# An antibody Fv against archaeal RaiA

The target is the ribosome-associated translation inhibitor RaiA, from Archaea.

Target sequence: MADKDDILLGGNIQLAGFARIDGASMEVVRKVVGTFSQKVGRHGLFEGLKVTLKEVHKREKSELYEIHAHLFGKGHKFNASAMGRNLFMALDDALKRVEREAEHVLAKFK

Starting Fv: VH: EVQLVQSGAEVKKPGESLRISCKGSGYTFTNVVYSWVRQMPGKGLEWMGRINLSVGIINYSPSFQGHVTLSADKSISTAYLQWSSLKASDTAIYYCARYDPLADPEFISWGQGTLVTVSS VL: DIQMTQSPSSLSASVGDRVTITCRASQSIYDDLNWYQQKPGKAPKLLIYAANKLKSGVPSRFSGRLSGTDFTLTISSLQPEDFATYYCQQDLSTPYTFGQGTKVEIK

Here is the predicted structure of the unmutated complex.
Amino acid sequence: MADKDDILLGGNIQLAGFARIDGASMEVVRKVVGTFSQKVGRHGLFEGLKVTLKEVHKREKSELYEIHAHLFGKGHKFNASAMGRNLFMALDDALKRVEREAEHVLAKFK
Amino acid sequence: EVQLVQSGAEVKKPGESLRISCKGSGYTFTNVVYSWVRQMPGKGLEWMGRINLSVGIINYSPSFQGHVTLSADKSISTAYLQWSSLKASDTAIYYCARYDPLADPEFISWGQGTLVTVSS
Amino acid sequence: DIQMTQSPSSLSASVGDRVTITCRASQSIYDDLNWYQQKPGKAPKLLIYAANKLKSGVPSRFSGRLSGTDFTLTISSLQPEDFATYYCQQDLSTPYTFGQGTKVEIK
Repeated sequence: MADKDDILLGGNIQLAGFARIDGASMEVVRKVVGTFSQKVGRHGLFEGLKVTLKEVHKREKSELYEIHAHLFGKGHKFNASAMGRNLFMALDDALKRVEREAEHVLAKFK
Repeated sequence: EVQLVQSGAEVKKPGESLRISCKGSGYTFTNVVYSWVRQMPGKGLEWMGRINLSVGIINYSPSFQGHVTLSADKSISTAYLQWSSLKASDTAIYYCARYDPLADPEFISWGQGTLVTVSS
Repeated sequence: DIQMTQSPSSLSASVGDRVTITCRASQSIYDDLNWYQQKPGKAPKLLIYAANKLKSGVPSRFSGRLSGTDFTLTISSLQPEDFATYYCQQDLSTPYTFGQGTKVEIK
């Protein structure tokens, strides 16, 4: 059961903790996540993705975004996180890291 | 109230076929997975396999690969466990469990179990 | 496949005792470890998920810990309703293997 603040994008993709992100930024987030899902899904092993914005940590001059990516594929859980001052870079970093974990495990299950 | 309802107890002979079912409530999840677990008399829990109803992906435990078949009917929220040829060693209680792998694991639901007895 | 080695296979204890059950994974499973309780004739009941998170409604006398590939379930003060069989299960990767179980019996 999804949290009431979760955003369901279809294609078994879920965003959590993005309720306060402005609409323009959300369009970029949707594109980045959707492109990633299509890339991973080409192997026929994609089952779902959840991306969580856990907390924006305040700093002296800017906010620090913490992104968690949870990928489920071929019955395996893959998790990665990244932090950054740019939401889109933190998101991209988390997705790249979870993809590397998935590629390592998927190579074992040829 | 019961969250998953499994089909009733079965008494069978070796070599017969059998399909048992596990019907979920009317709730719709984004990503729905059913697992099947065997418990032989006096023994522990054995994970048999799972089916993801949302995308149709199936994984079997090596111990059950080729002996059982998992299937589902998404339109009625029902998962099936099937044997084409039962053995006496298939005598056990079979549980189904339903969960969304994207949700916290605490939201897993279990069926009440189906006793299958296979004897000559 | 990931093997889950559970110990002991059985134990006898009195009401009020502190009980500890251990489970070891054959490789890293991070915190993807569940603890189940099962009473005769009943479906397994989830107690703890993610190694140390208590399922809503489960009494606080139940707790979980992890250190590397070693996981423990502790019952701080055993109650009459806690006499049951306990299983660990990894849910990182299929097959989602169970430990062999620990039967907790009244002394």

All structures here, and all verdicts on whether a change strengthens, weakens or preserves binding, come from computation rather than measurement. Binder residues are marked HC (heavy chain) or LC (light chain), and unmarked residues belong to RaiA. Numbering is sequential along each chain and follows no antibody scheme.

The starting design sits across several strands and their adjoining loops. HC R50 and HC N52 converge on the acidic E47, while HC P101 and HC L102, in CDR-H3, rest against F72 and the G48–K50 stretch. CDR-L3 hydrogen-bonds along G75–K77, and LC D32 and LC D91 pair with the charge of K77.

## Step 1: HC T30R with LC D32W, D91Y and Y96K

HC T30 grazes L8 and N12, both LC aspartates form salt bridges to K77, and LC Y96 hydrogen-bonds to the G75 backbone. The changes are predicted to compromise affinity severely, so the starting design remains the current lead. No reliable pose emerges. Replacing the lysine's acidic partners with bulky rings is a plausible cause, though no single change is isolated.

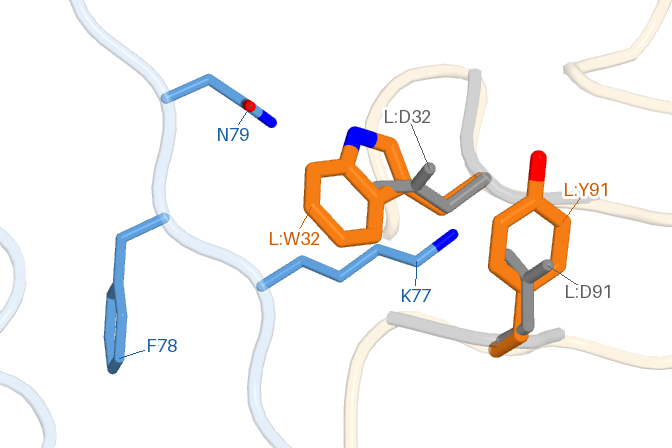
LC D32W and D91Y overlaid on the earlier pose near K77, F78 and N79, with old side chains gray, new ones orange and target residues blue. Only one of the repeated predictions is pictured each time, with dashes for its possible hydrogen bonds; a bond that most other predictions lack is treated as absent in the text.

## Step 2: HC P101F and P105R

HC P101 lies against F72, and HC P105 just reaches K77. The prediction: essentially no change in binding, and the pair is not kept. HC F101 covers E47, G48 and F72, but HC R105 brings positive charge near K77, and HC L102 trades G48 and L49 for N12. Gains and penalties may cancel.

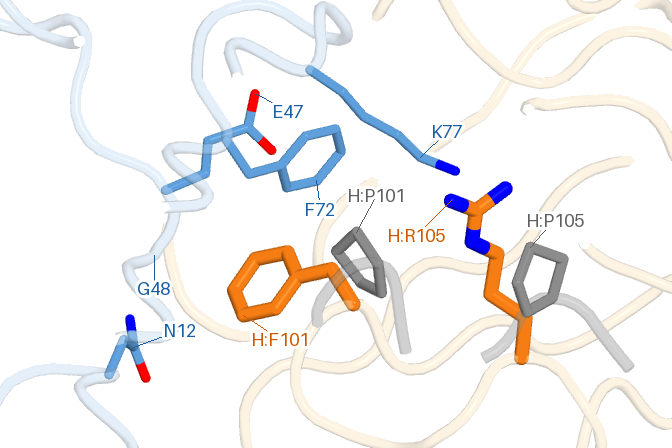
HC P101F and P105R with E47, G48, F72 and K77.

## Step 3: HC P105I with LC Y96F

HC P105 makes only glancing contact with K77, whereas LC Y96 bonds to the G75 backbone. With these changes, the binder is expected to bind far less tightly, and they are dropped. The variant cannot be placed with confidence. Phenylalanine lacks tyrosine's hydroxyl, suggesting that the hydrogen bond matters, although isoleucine could also disturb CDR-H3.

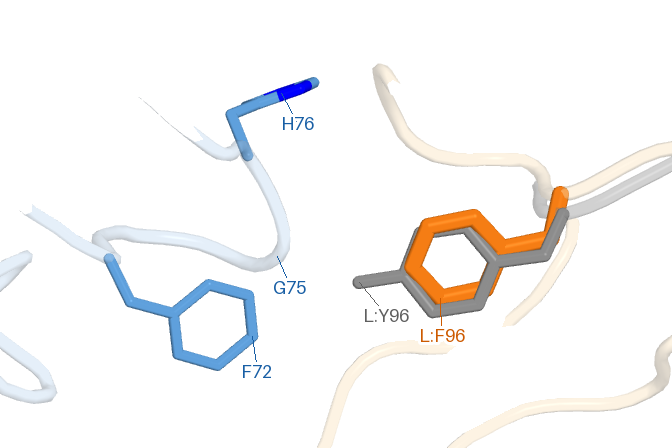
LC Y96F overlaid on the earlier pose beside F72, G75 and H76.

## Step 4: HC S54D with LC D91E

HC S54 brushes N12, and LC D91 pairs with K77. Following these changes, the Fv is predicted to bind more weakly, so the current lead stands. HC D54 still only brushes N12, while LC E91 loses the salt bridge and HC R50 leaves F72. Glutamate keeps the charge but adds a methylene, so the pairing with K77 probably depends on geometry too.

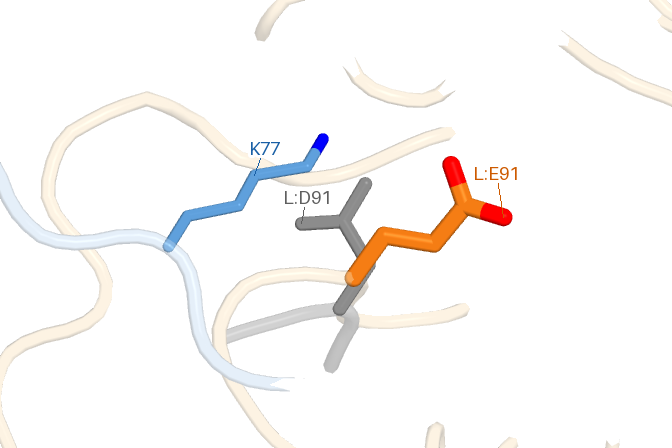
LC D91E beside K77.

## Step 5: HC R50L and N52H

HC R50 forms a salt bridge with E47 and leans on F72, while HC N52 hydrogen-bonds to E47. Given these changes, computed binding drops sharply, and neither is retained. No dependable pose is found. Leucine cannot balance a carboxylate, and histidine may not reproduce the asparagine's bond, so E47 is probably left poorly partnered.

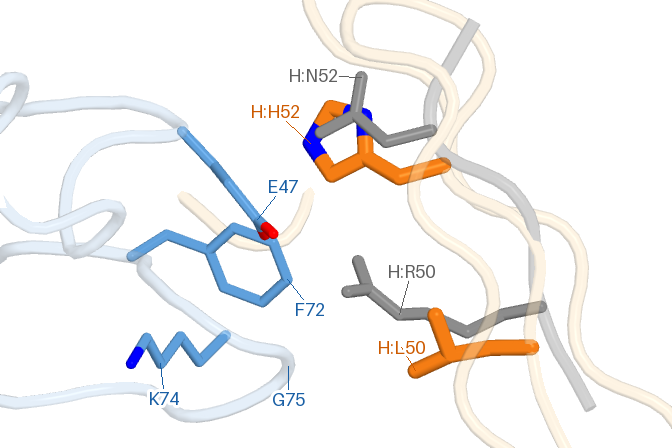
HC R50L and N52H with E47, F72, K74 and G75.

## Step 6: HC N31G, V33R and L102I with LC D91L

HC N31 bonds to the E47 backbone, HC V33 skims F72, HC L102 lies along G48–K50, and LC D91 pairs with K77. The changes leave the modelled hold much looser than the current lead's and are discarded. The pose is uncertain. Losing an acid beside K77 may contribute, as may crowding from the arginine.

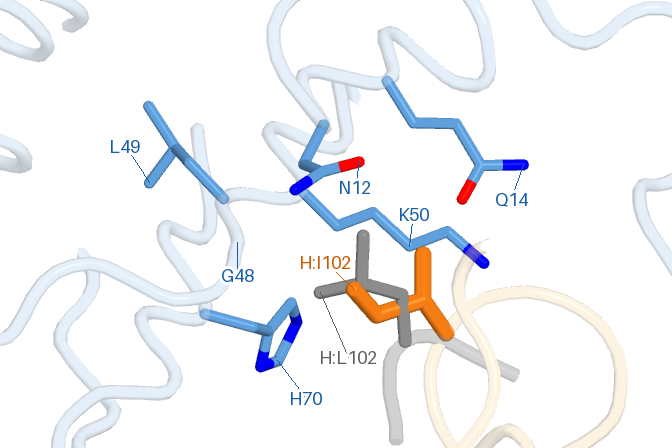
HC L102I overlaid on the earlier pose near N12, Q14 and G48–K50.

## Step 7: HC R50L and L102F with LC L92S and Y96I

HC R50 engages E47 and F72, and HC L102 covers G48–K50. LC L92 and LC Y96 bond to the backbones of K77 and G75, respectively. This combination is predicted to compromise affinity greatly and is set aside. It yields no trustworthy pose. The lost arginine charge and tyrosine hydroxyl are likely causes, echoing steps 5 and 3, but the individual effects cannot be separated.

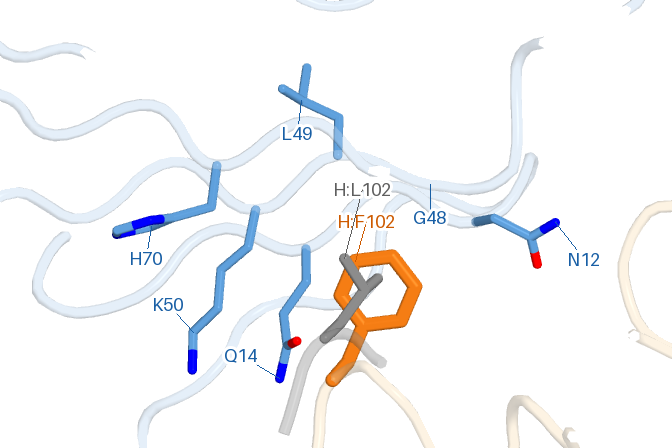
HC L102F overlaid on the earlier pose near N12, Q14 and G48–K50.

## Step 8: HC N59W with LC S93V

HC N59 sits at the fringe of K74 and G75, and LC S93 touches and hydrogen-bonds to H76. The prediction: a much worse binder, which is not kept. Its placement is unresolved. Valine cannot replace serine's hydroxyl, and tryptophan may be too large to fit beside this target loop.

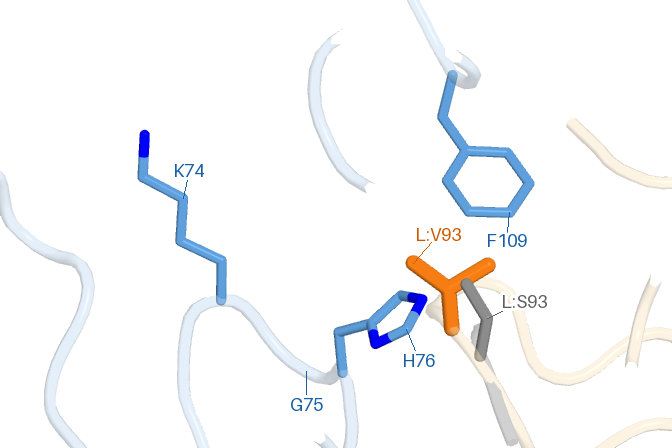
LC S93V with K74, G75, H76 and F109.

## Step 9: HC F29L and N52I

HC F29 rests on M1, and HC N52 bonds to E47. With these changes, the Fv is expected to bind much less tightly, and the current lead stays. No convincing pose results. Isoleucine's side chain offers E47 no hydrogen bond, a likely cost, though the smaller residue at HC 29 could also unsettle CDR-H1.

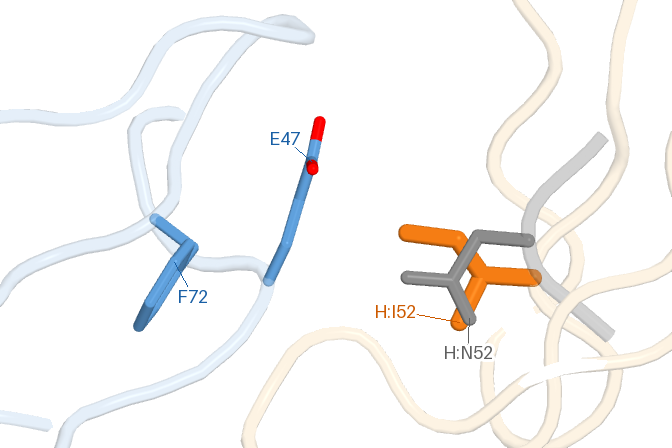
HC N52I with E47 and F72.

## Step 10: HC P101L and L102F

HC P101 contacts F72, and HC L102 contacts G48–K50. Following these changes, the binder is predicted to bind more strongly and becomes the current lead.

HC L101 touches E47 as well as F72. HC F102 keeps G48–K50, extends to N12, I13, Q14 and F72, and hydrogen-bonds through its backbone to K50. Elsewhere, HC T30 meets L8 and HC R50 leaves F72. The broad ring probably helps by spanning neighbouring strands, although the two changes share the credit. Its presence in step 7 suggests that the loss there came from the accompanying changes.

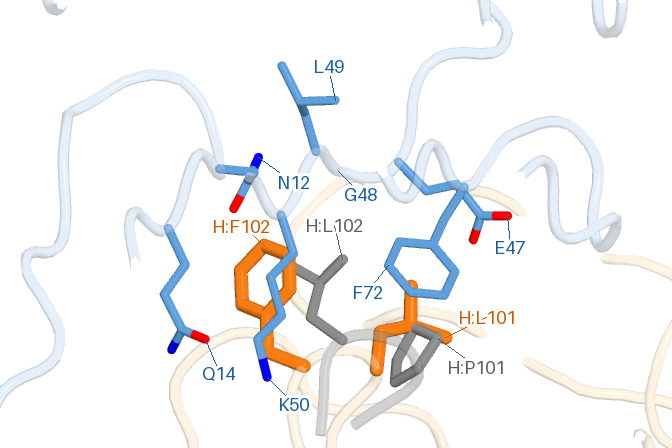
HC P101L and L102F with N12, Q14, E47–K50 and F72.

## Step 11: HC L101I and F107S

HC L101 lies against E47 and F72, while HC F107 scarcely reaches M1. Given these changes, predicted binding stays about level, and the current lead is retained. HC I101 keeps both partners, and HC S107 has no lasting contact. HC D104 gains a salt bridge to K77 as LC S93 loses its bond to H76. Either branched aliphatic side chain appears adequate at HC 101.

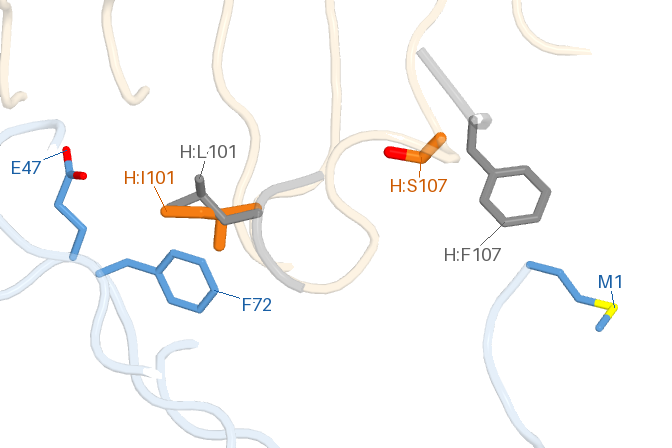
HC L101I and F107S with M1, E47 and F72.

## Step 12: HC N31R, S54R and F102N with LC Y30R

HC N31 bonds to the E47 backbone, and HC F102 spans the strands. HC S54 and LC Y30 lightly touch N12 and E101, respectively. The changes leave the computed hold far looser and are not adopted. No pose is well defined. Asparagine gives up the ring's broad surface, a likely penalty, and the arginines add bulk and charge that may be hard to accommodate.

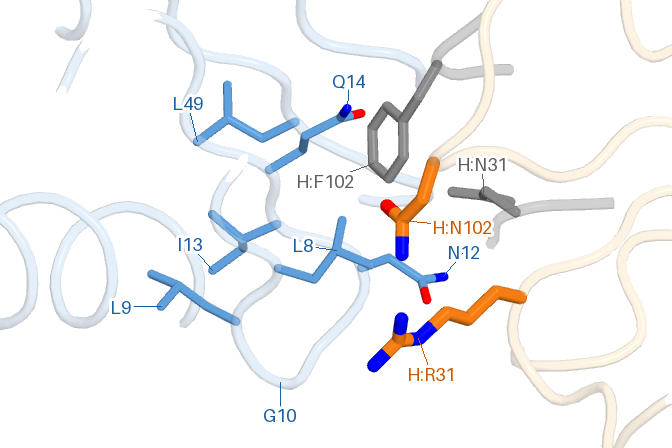
HC F102N and N31R with L8, N12, I13, Q14 and L49.

## Step 13: HC Y34F, S54K, I57F and P105M

HC S54 grazes N12, and HC I57 rests on L45 and E47. Neither HC Y34 nor HC P105 consistently touches RaiA in the current lead. These changes are predicted to boost affinity, and all are carried forward.

HC K54 lies against N12 and hydrogen-bonds to it, while HC F57 contacts E47 and K74. HC F34 and HC M105 still make no steady contact. HC N52 settles against E47 and HC F107 against M1, while HC F102 releases I13. Lysine's reach and the ring's flat face plausibly improve the fit, but neither is tested alone.

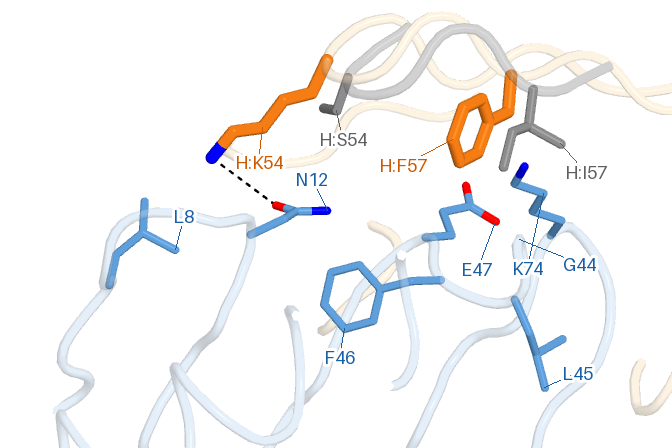
HC I57F and S54K with N12, L45, E47 and K74.

## Step 14: HC F102H with LC S93H

HC F102 covers N12, Q14, G48–K50 and F72, and LC S93 bonds to H76. The prediction: a far worse binder, leaving the current lead in place. The new contacts cannot be assigned reliably. Histidine may be too small and polar to stand in for phenylalanine, too bulky to stand in for serine, or both.

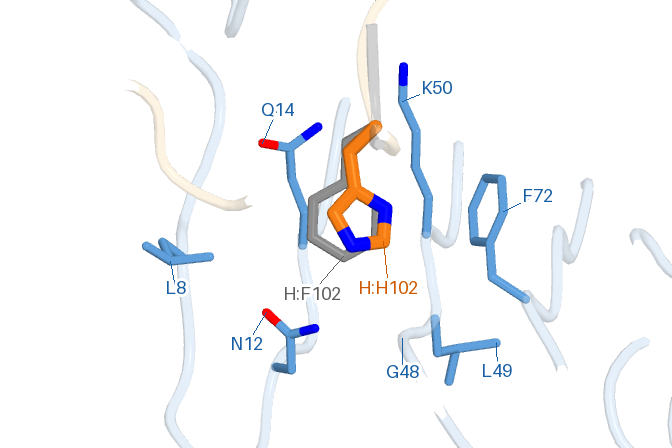
HC F102H overlaid on the earlier pose near N12, Q14, G48–K50 and F72.

## Step 15: HC F57M and D100I

HC F57 lies against E47 and K74, while HC D100 has no persistent target contact. With these changes, the binder is expected to bind far less tightly, and both are rejected. HC M57 keeps the same partners, but HC F102 loses its backbone bond to K50 and HC T30 leaves L8. Contacts at the changed positions do not explain so large a loss. HC D100 may help shape CDR-H3.

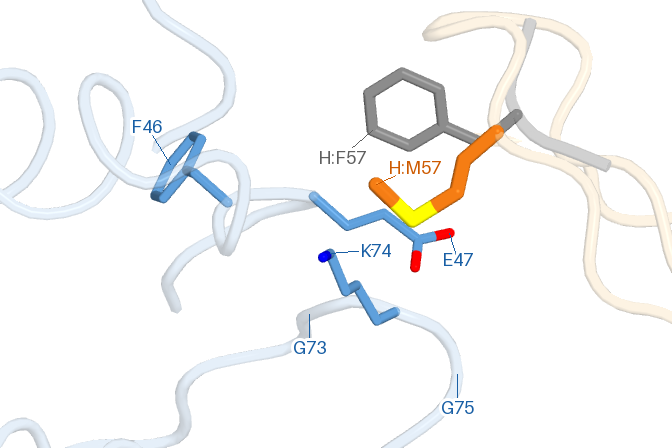
HC F57M with F46, E47 and G73–G75.

## The resulting design

The best design is that of step 13, combining HC Y34F, S54K, I57F, P101L, L102F and P105M with the original light chain. It is predicted to bind far better than the start, with moderate confidence in the modelled interface.

Final Fv: VH: EVQLVQSGAEVKKPGESLRISCKGSGYTFTNVVFSWVRQMPGKGLEWMGRINLKVGFINYSPSFQGHVTLSADKSISTAYLQWSSLKASDTAIYYCARYDLFADMEFISWGQGTLVTVSS VL: DIQMTQSPSSLSASVGDRVTITCRASQSIYDDLNWYQQKPGKAPKLLIYAANKLKSGVPSRFSGRLSGTDFTLTISSLQPEDFATYYCQQDLSTPYTFGQGTKVEIK

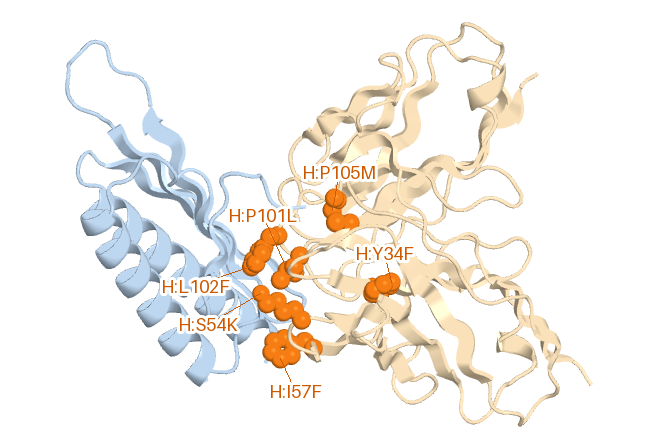
The whole final complex, with RaiA pale blue, the binder pale orange and side chains that differ from the start as orange spheres.

## What RaiA wants from a binder

The predictions favor polar anchors around E47 and G75–K77. E47 takes a positive charge from HC R50 and a hydrogen bond from HC N52. K77 takes short acidic side chains at LC 32 and LC 91. H76 and G75 suit hydroxyl-bearing residues at LC 93 and LC 96, supported by backbone bonds from LC L92 to K77 and LC T94 to G75.

Around these anchors, the predictions favor broader packing: leucine or isoleucine at HC 101, phenylalanine at HC 102 and HC 57, and lysine at HC 54 to reach N12. They argue against hydrophobic replacements at the anchors, a longer acid at LC 91 and polar residues at HC 102, and suggest caution in replacing HC D100. Because every step combines changes, each preference for a single position remains an inference.